Target, a bacterial DUF302 domain-containing protein: MKCGLKKKVTLPFAQSIANIKKELSNEGFLVLTEFNMRAILKDALGVEFESYILLGVLNPAFTHRILISQKEAGIFLPIQIAIYEEFGEIWVCSELASDSMGGAENPQLADIAAEMDISIGRAMERV

Starting nanobody, numbered sequentially along its chain: QVQLVESGGGSVQPGGSLRLSCVVSGYTSSINEMGWFRQVPGKGLEWVSGIYTGNGKTYYADSVKGRFTISQDNAKNTVYLQMNSLKPEDTAMYYCAAFSFDSPFIALEEYWGKGTQVTVSS

Modelled complex:
Amino acid sequence: MKCGLKKKVTLPFAQSIANIKKELSNEGFLVLTEFNMRAILKDALGVEFESYILLGVLNPAFTHRILISQKEAGIFLPIQIAIYEEFGEIWVCSELASDSMGGAENPQLADIAAEMDISIGRAMERV
Amino acid sequence: QVQLVESGGGSVQPGGSLRLSCVVSGYTSSINEMGWFRQVPGKGLEWVSGIYTGNGKTYYADSVKGRFTISQDNAKNTVYLQMNSLKPEDTAMYYCAAFSFDSPFIALEEYWGKGTQVTVSS
């Protein structure tokens, strides 16, 4: 499985996340969920893992349009963005709305998903 | 209760130097990163420099590399930003930030200072 957008960032881990949240906010996205997978795995299993944070992000304007177009599409929200360390590098990996909603029998939903992908792409470019 | 207090801002001519300090109090045992951000009125927040507090590894934005140096004094819970060869475009409000990520239910704890003004002008 491949994430839709993947980018290497050159800031410290937590500072990269602060910057990503700012750029997402500039595009109208709210960060609704934040999971520290390293801390969860250490607490639950006692294992060490590299730094890994998963963000769930949601743009209310796009969400309203999505749910009016097709209510069950809400199952694909919020959009997941992972920030993680791998071999000393920090990566940002975002899913695309079009991967879940873009090929559907609903052209309105597919168009909204494409617009949302462009908005996420702008935030990712500025990270 | 965690507090970050910046100091060392001021006015300086182009080519001059300033040293910013940031003292962290009230929560110091699990701060993982500290960094400096800056903001010019009407523009977004810009990352300047960062340090991992555990191993001391430092990072710099391209715009300041070679001119600015971040350092820490863990005994004093203090982070410094030595700013040399200052330019008018370095004029901004400078904020210190500290980050902790020890909680599985709060992905990132962020603490921000109130800022210290740096002005570089003739």

All structures and binding outcomes described here were computed rather than measured.

## Candidate 1

The binder's mutations were tyrosine 52 to tryptophan and tyrosine 59 to phenylalanine in CDR2, and phenylalanine 99 to glutamine in CDR3. Both tyrosines had rested on target Pro12, Tyr52 also hydrogen-bonding to the target's Phe13 backbone, while Phe99 had covered target Ala14, Gln15 and Ala18.

In the prediction, this candidate seemed to bind far less strongly than the starting design, which remained the incumbent. No reliable pose emerged, but lost aromatic packing at position 99 may have contributed.

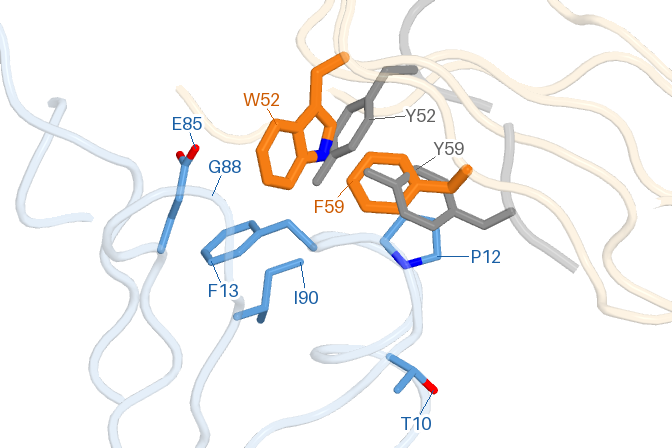
Tyrosine 52 to tryptophan and tyrosine 59 to phenylalanine, with old side chains gray, new ones orange, and target residues, including Pro12 and Phe13, blue. The close-ups each come from a single predicted structure, whose polar contacts are dashed; the text follows the consensus of the predictions, so the two can differ.

## Candidate 2

CDR3 received phenylalanine 99 to aspartate, phenylalanine 101 to valine and leucine 108 to phenylalanine. All three original residues had touched Ala14 on a target helix, with Phe101 also reaching target Phe13 and Leu108 target Ile17.

Carrying these mutations, the binder was severely impaired in predicted binding relative to the incumbent. It could not be placed confidently. Stripping two rings from a largely nonpolar patch was a plausible cause.

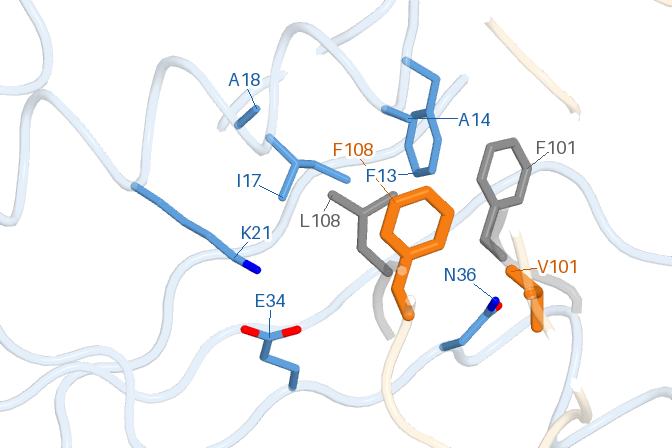
Leucine 108 to phenylalanine and phenylalanine 101 to valine, overlaid on the incumbent's pose near target Phe13, Ala14 and Ile17.

## Candidate 3

Phenylalanine 99 to tyrosine and leucine 108 to tyrosine changed two CDR3 residues that had together covered target Ala14, Gln15, Ile17 and Ala18.

Built from the incumbent, this candidate was predicted to be the stronger binder and replaced it. Tyr99 stayed against target Ala14 and hydrogen-bonded to Gln15, while Tyr108 lay on target Ala14 and Ile17. Tyrosine probably suited this helix by combining a packing surface with a polar tip, though neither mutation was tested alone.

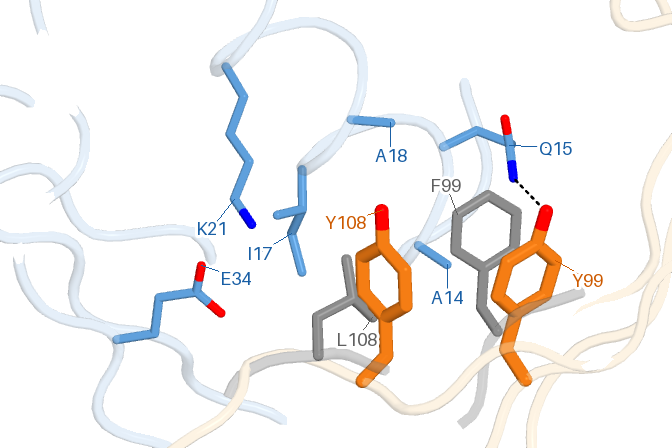
Leucine 108 to tyrosine and phenylalanine 99 to tyrosine, with target Ala14, Gln15 and Ile17.

## Candidate 4

This candidate combined glutamate 33 to methionine in CDR1 with tyrosine 99 to arginine and isoleucine 106 to leucine in CDR3. Glu33 had hydrogen-bonded to the backbone of target Phe13 and Ala14, and Tyr99 to target Gln15. Ile106 had only grazed target Glu34 and Asn36.

As modelled, it seemed to bind much more weakly than the incumbent, and its pose was uncertain. A carboxylate suits the exposed backbone amides at the start of a helix, so methionine may have removed an important cap.

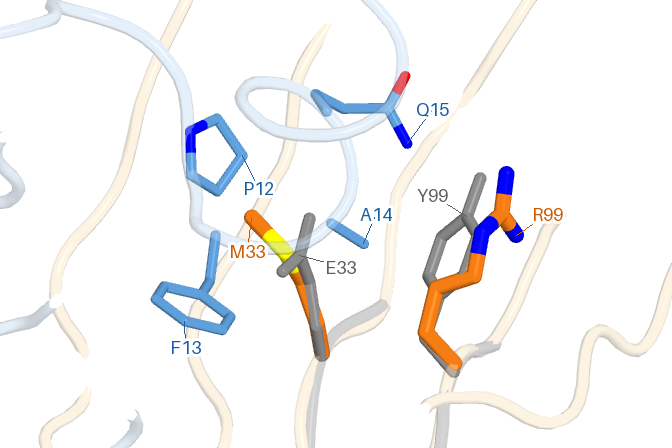
Glutamate 33 to methionine and tyrosine 99 to arginine, overlaid on the incumbent's pose near target Phe13, Ala14 and Gln15.

## Candidate 5

The binder received glutamate 33 to glutamine, phenylalanine 101 to leucine and tyrosine 108 to proline. Glu33 had capped the target helix, and the two rings had covered its Phe13, Ala14 and Ile17.

With these mutations, computed binding fell far below the incumbent's, and no dependable pose was found. Neutral glutamine may have made a poorer cap, while proline could have distorted CDR3.

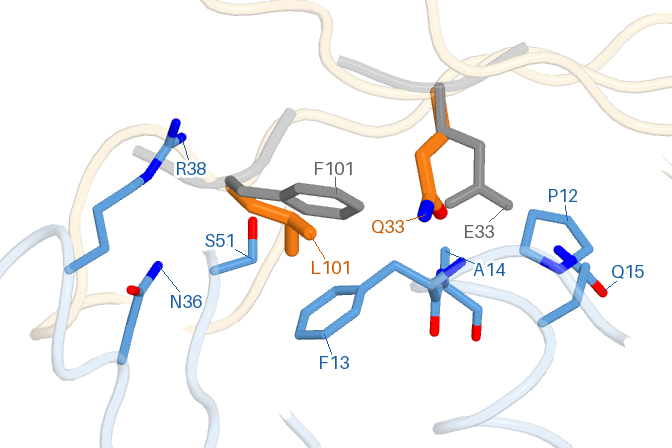
Phenylalanine 101 to leucine and glutamate 33 to glutamine, overlaid on the incumbent's pose near target Phe13, Ala14 and Asn36.

## Candidate 6

The mutations were tyrosine 52 to glutamate, tyrosine 59 to leucine and phenylalanine 105 to tyrosine. Binder Tyr52 had touched target Phe13 and Ile90 and hydrogen-bonded to Ser51 and Glu85. Binder Tyr59 had lain along target Thr10 to Pro12, and CDR3's Phe105 against target Phe35.

Derived from the incumbent, this candidate was predicted to be much the weaker binder. Its placement was unresolved, but CDR2 had lost two rings, and the new glutamate might have repelled target Glu85.

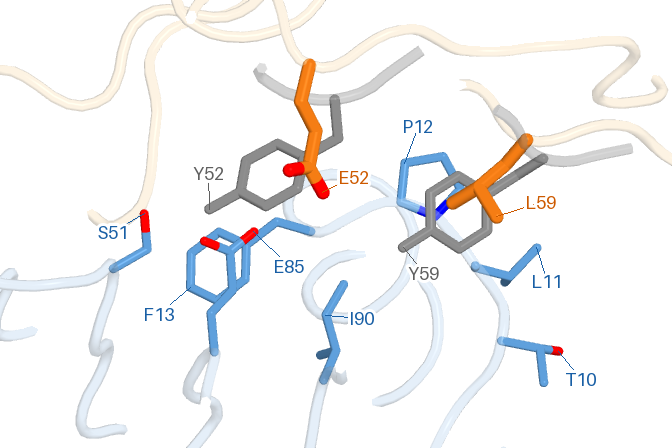
Tyrosine 52 to glutamate and tyrosine 59 to leucine, with target Pro12, Phe13 and Glu85.

## Candidate 7

Asparagine 32 to arginine in CDR1 accompanied phenylalanine 101 to tyrosine and serine 103 to lysine in CDR3. Asn32 had brushed target Arg38, and Phe101 had covered target Phe13 and Ala14. Both CDR3 residues had hydrogen-bonded through their backbones to target Asn36.

The candidate seemed, by prediction, to bind more strongly than the incumbent, and all three mutations were kept. Tyr101 and Lys103 preserved the earlier contacts, and binder Asp102 gained a salt bridge to target Arg38. That bridge may have outweighed the like charge that Arg32 brought near the same arginine, but no single mutation could be credited.

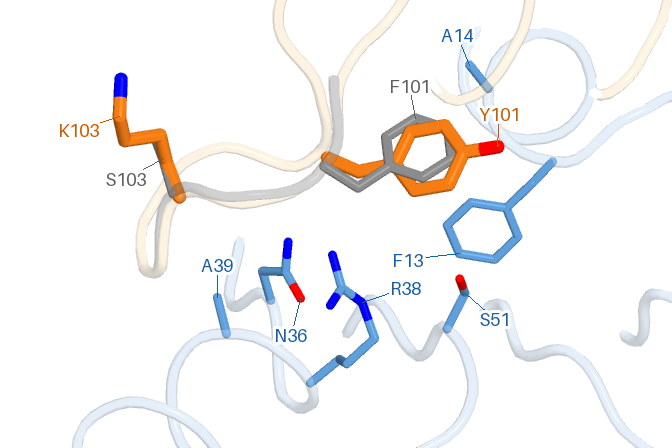
Phenylalanine 101 to tyrosine and serine 103 to lysine, with target Phe13, Asn36 and Arg38.

## Candidate 8

The binder took glutamate 33 to phenylalanine, phenylalanine 105 to asparagine and tyrosine 108 to asparagine. The old residues had respectively capped the target helix, touched target Phe35, and covered target Ala14, Ile17 and Ala18.

Carrying this set, it was greatly impaired in modelled binding compared with the incumbent. No convincing pose formed, perhaps because the cap and two aromatic surfaces disappeared together.

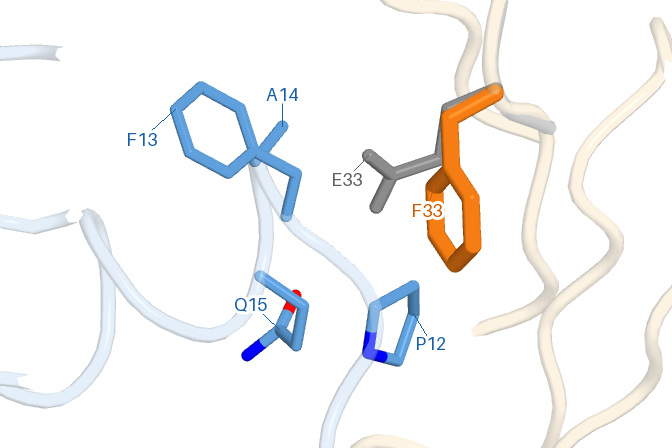
Glutamate 33 to phenylalanine, overlaid on the incumbent's pose near target Pro12 through Gln15.

## Candidate 9

Arginine 32 to asparagine was paired with lysine 103 to aspartate. Binder Arg32 had sat near target Arg38, and the backbone of binder Lys103 had bonded to target Asn36.

Made from the incumbent, this candidate was by far the weaker binder in the prediction. Asn32 made only glancing contact with target Arg38, and Asp103 kept the backbone bond, while binder Glu33 lost its bond to the target's Gln15 backbone. These small changes hardly explained the drop, though reduced positive charge may have mattered.

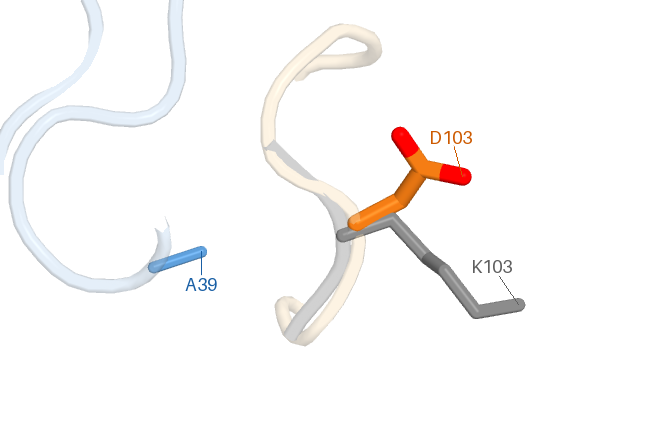
Lysine 103 to aspartate, with target Ala39.

## Candidate 10

Arginine 32 to asparagine came next with lysine 103 to glycine, again changing the binder's neighbors of target Arg38 and Asn36.

As computed, this candidate seemed to bind far less strongly than the incumbent. Gly103 retained the backbone bond, but packing was lost between binder Pro104 and target Ala39, and between binder Ala107 and target Glu34. Glycine may have loosened the loop. However, this and the preceding candidate removed the same two positive charges, so either position could have been responsible.

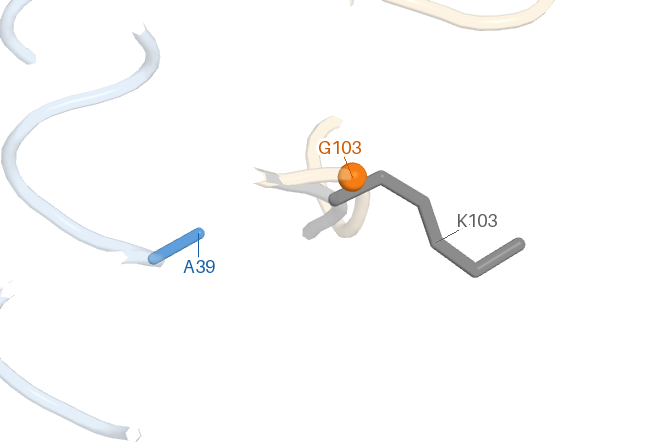
Lysine 103 to glycine, with target Ala39.

## Candidate 11

The mutations were glutamate 33 to tryptophan, isoleucine 106 to asparagine and alanine 107 to arginine. Binder Glu33 had supplied the helix cap, and Ile106 had skimmed target Glu34 and Asn36. Binder Ala107 had nestled among target Ile17, Glu34 and Ile53.

So altered, the binder fell well short of the incumbent in predicted binding and had no trustworthy pose. Tryptophan could not reproduce the carboxylate's bonds, and arginine was probably too large for alanine's niche.

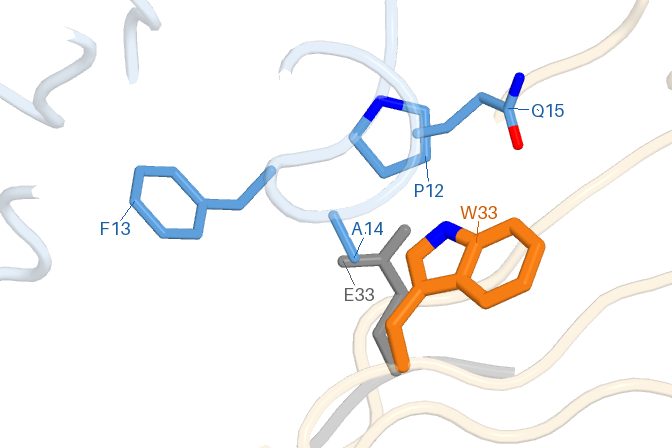
Glutamate 33 to tryptophan, overlaid on the incumbent's pose near target Pro12 through Gln15.

## Candidate 12

Threonine 53 to valine in CDR2 joined serine 100 to threonine and isoleucine 106 to threonine in CDR3. The first two positions had made no consistent target contact, and Ile106 had lightly touched target Glu34 and Asn36.

Built from the incumbent, this candidate was computed to be the stronger binder and succeeded it. Thr106 hydrogen-bonded to target Glu34, and binder Glu33 and Met34 regained bonds to target Gln15. A hydroxyl plausibly suited the acidic neighbor better than a hydrocarbon did. Val53 and Thr100 still lacked steady contacts but could have helped shape the loops.

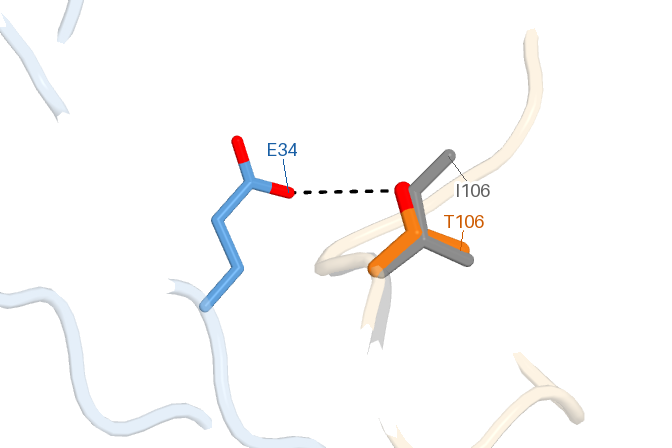
Isoleucine 106 to threonine, with target Glu34.

## Candidate 13

CDR1 received methionine 34 to arginine and glycine 35 to tryptophan, and CDR2 glycine 50 to alanine. The Met34 backbone had bonded to target Gln15, which both glycines had just reached.

In the model, this candidate seemed to bind much less strongly than the incumbent. Trp35 pressed against target Pro12 and Gln15, but binder positions 33 and 34 lost their bonds to Gln15. The added bulk probably disturbed that network.

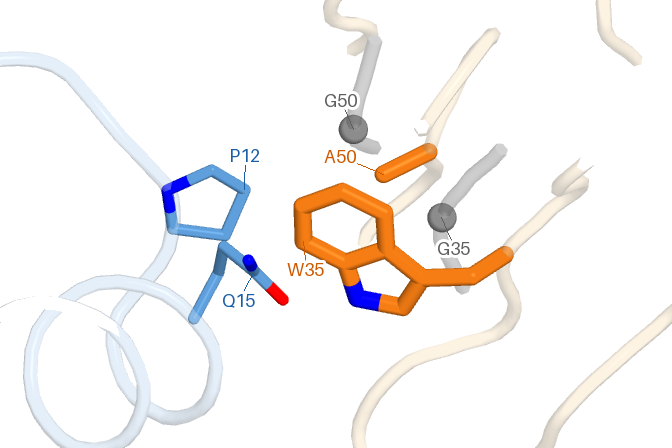
Glycine 35 to tryptophan and glycine 50 to alanine, with target Pro12 and Gln15.

## Candidate 14

The binder's mutations were glycine 35 to arginine and lysine 103 to arginine. Gly35 had scarcely met target Gln15, and the Lys103 backbone had bonded to target Asn36.

Carrying both arginines, the binder was sharply impaired in predicted binding relative to the incumbent, with no well-defined pose. Since position 103 kept its charge, crowding at position 35 was the likelier cause, consistent with the tryptophan tried there.

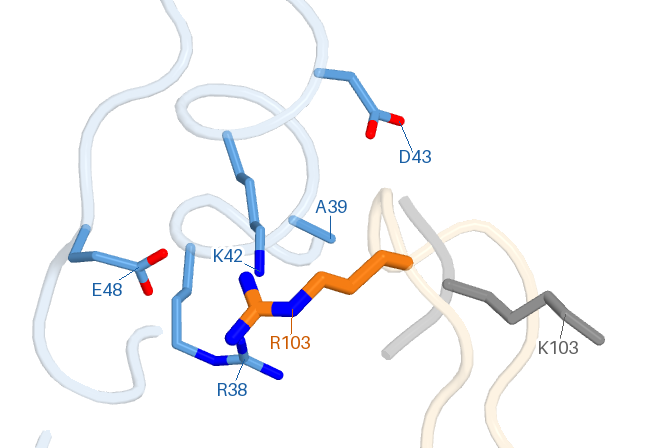
Lysine 103 to arginine, overlaid on the incumbent's pose near target Arg38, Ala39 and Asp43.

## Candidate 15

CDR3 took tyrosine 101 to tryptophan, aspartate 102 to glutamate and tyrosine 108 to aspartate. The tyrosines had together covered target Phe13, Ala14, Ile17 and Ala18, and Asp102 had paired with target Arg38.

Derived from the incumbent, this candidate was predicted to be a far weaker binder. Trp101 lay against target Ala14, Ile17 and Ile53, Glu102 formed no salt bridge, and Asp108 only grazed target Glu34. Binder Lys103 and Thr106 also lost their hydrogen bonds, suggesting that the loop had shifted.

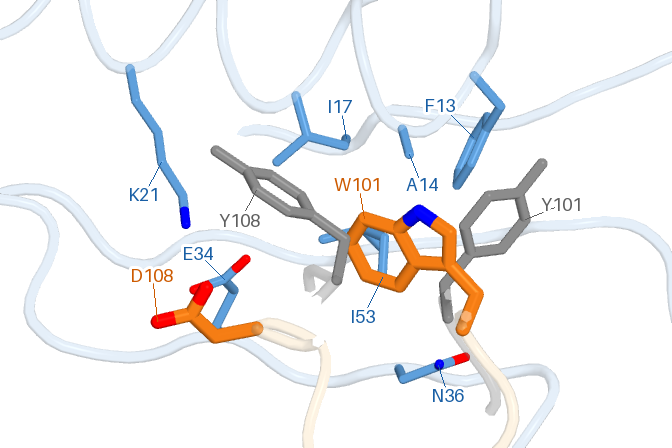
Tyrosine 101 to tryptophan and tyrosine 108 to aspartate, with target Ala14, Ile17, Glu34 and Ile53.

## What the predictions favored

Candidate 12, which also carried the mutations of candidates 3 and 7, was the best design, with a confidently modelled interface and far better predicted binding than the start.

Its sequence: QVQLVESGGGSVQPGGSLRLSCVVSGYTSSIREMGWFRQVPGKGLEWVSGIYVGNGKTYYADSVKGRFTISQDNAKNTVYLQMNSLKPEDTAMYYCAAYTYDKPFTAYEEYWGKGTQVTVSS

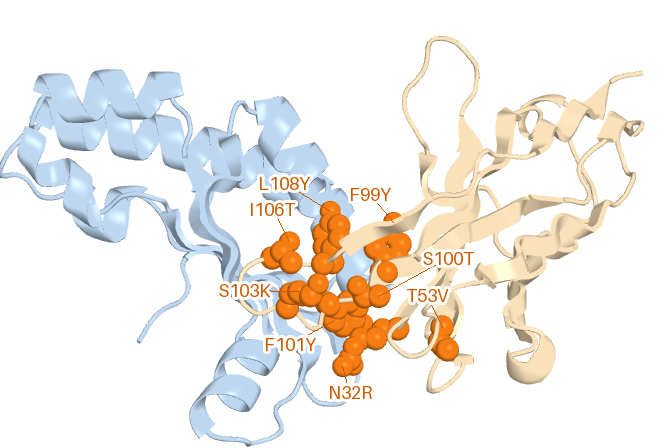
The final complex, with the target pale blue, the binder pale orange, and side chains that differ from the start as orange spheres.

The predictions favored a binder that capped the target helix at Phe13 to Gln15 with Glu33 and surrounded it with aromatic rings. Binder Tyr99, Tyr101 and Tyr108 covered the helix, while Tyr52 and Tyr59 held the adjoining target loop around Pro12.

Along the target strand from Glu34 to Asn36, the favored CDR3 offered a ring at 105, a small hydrogen-bonding side chain at 106 and a compact alanine at 107, with Asp102 bridging to target Arg38. Binder Arg32 and Lys103 were favored together, for reasons their contacts left unclear.

The changes to avoid were replacing binder Glu33, trading interface rings for small or charged side chains, adding bulk at 35 or 107, and removing both positive charges at 32 and 103. Because every candidate combined mutations, each of these preferences remained an inference.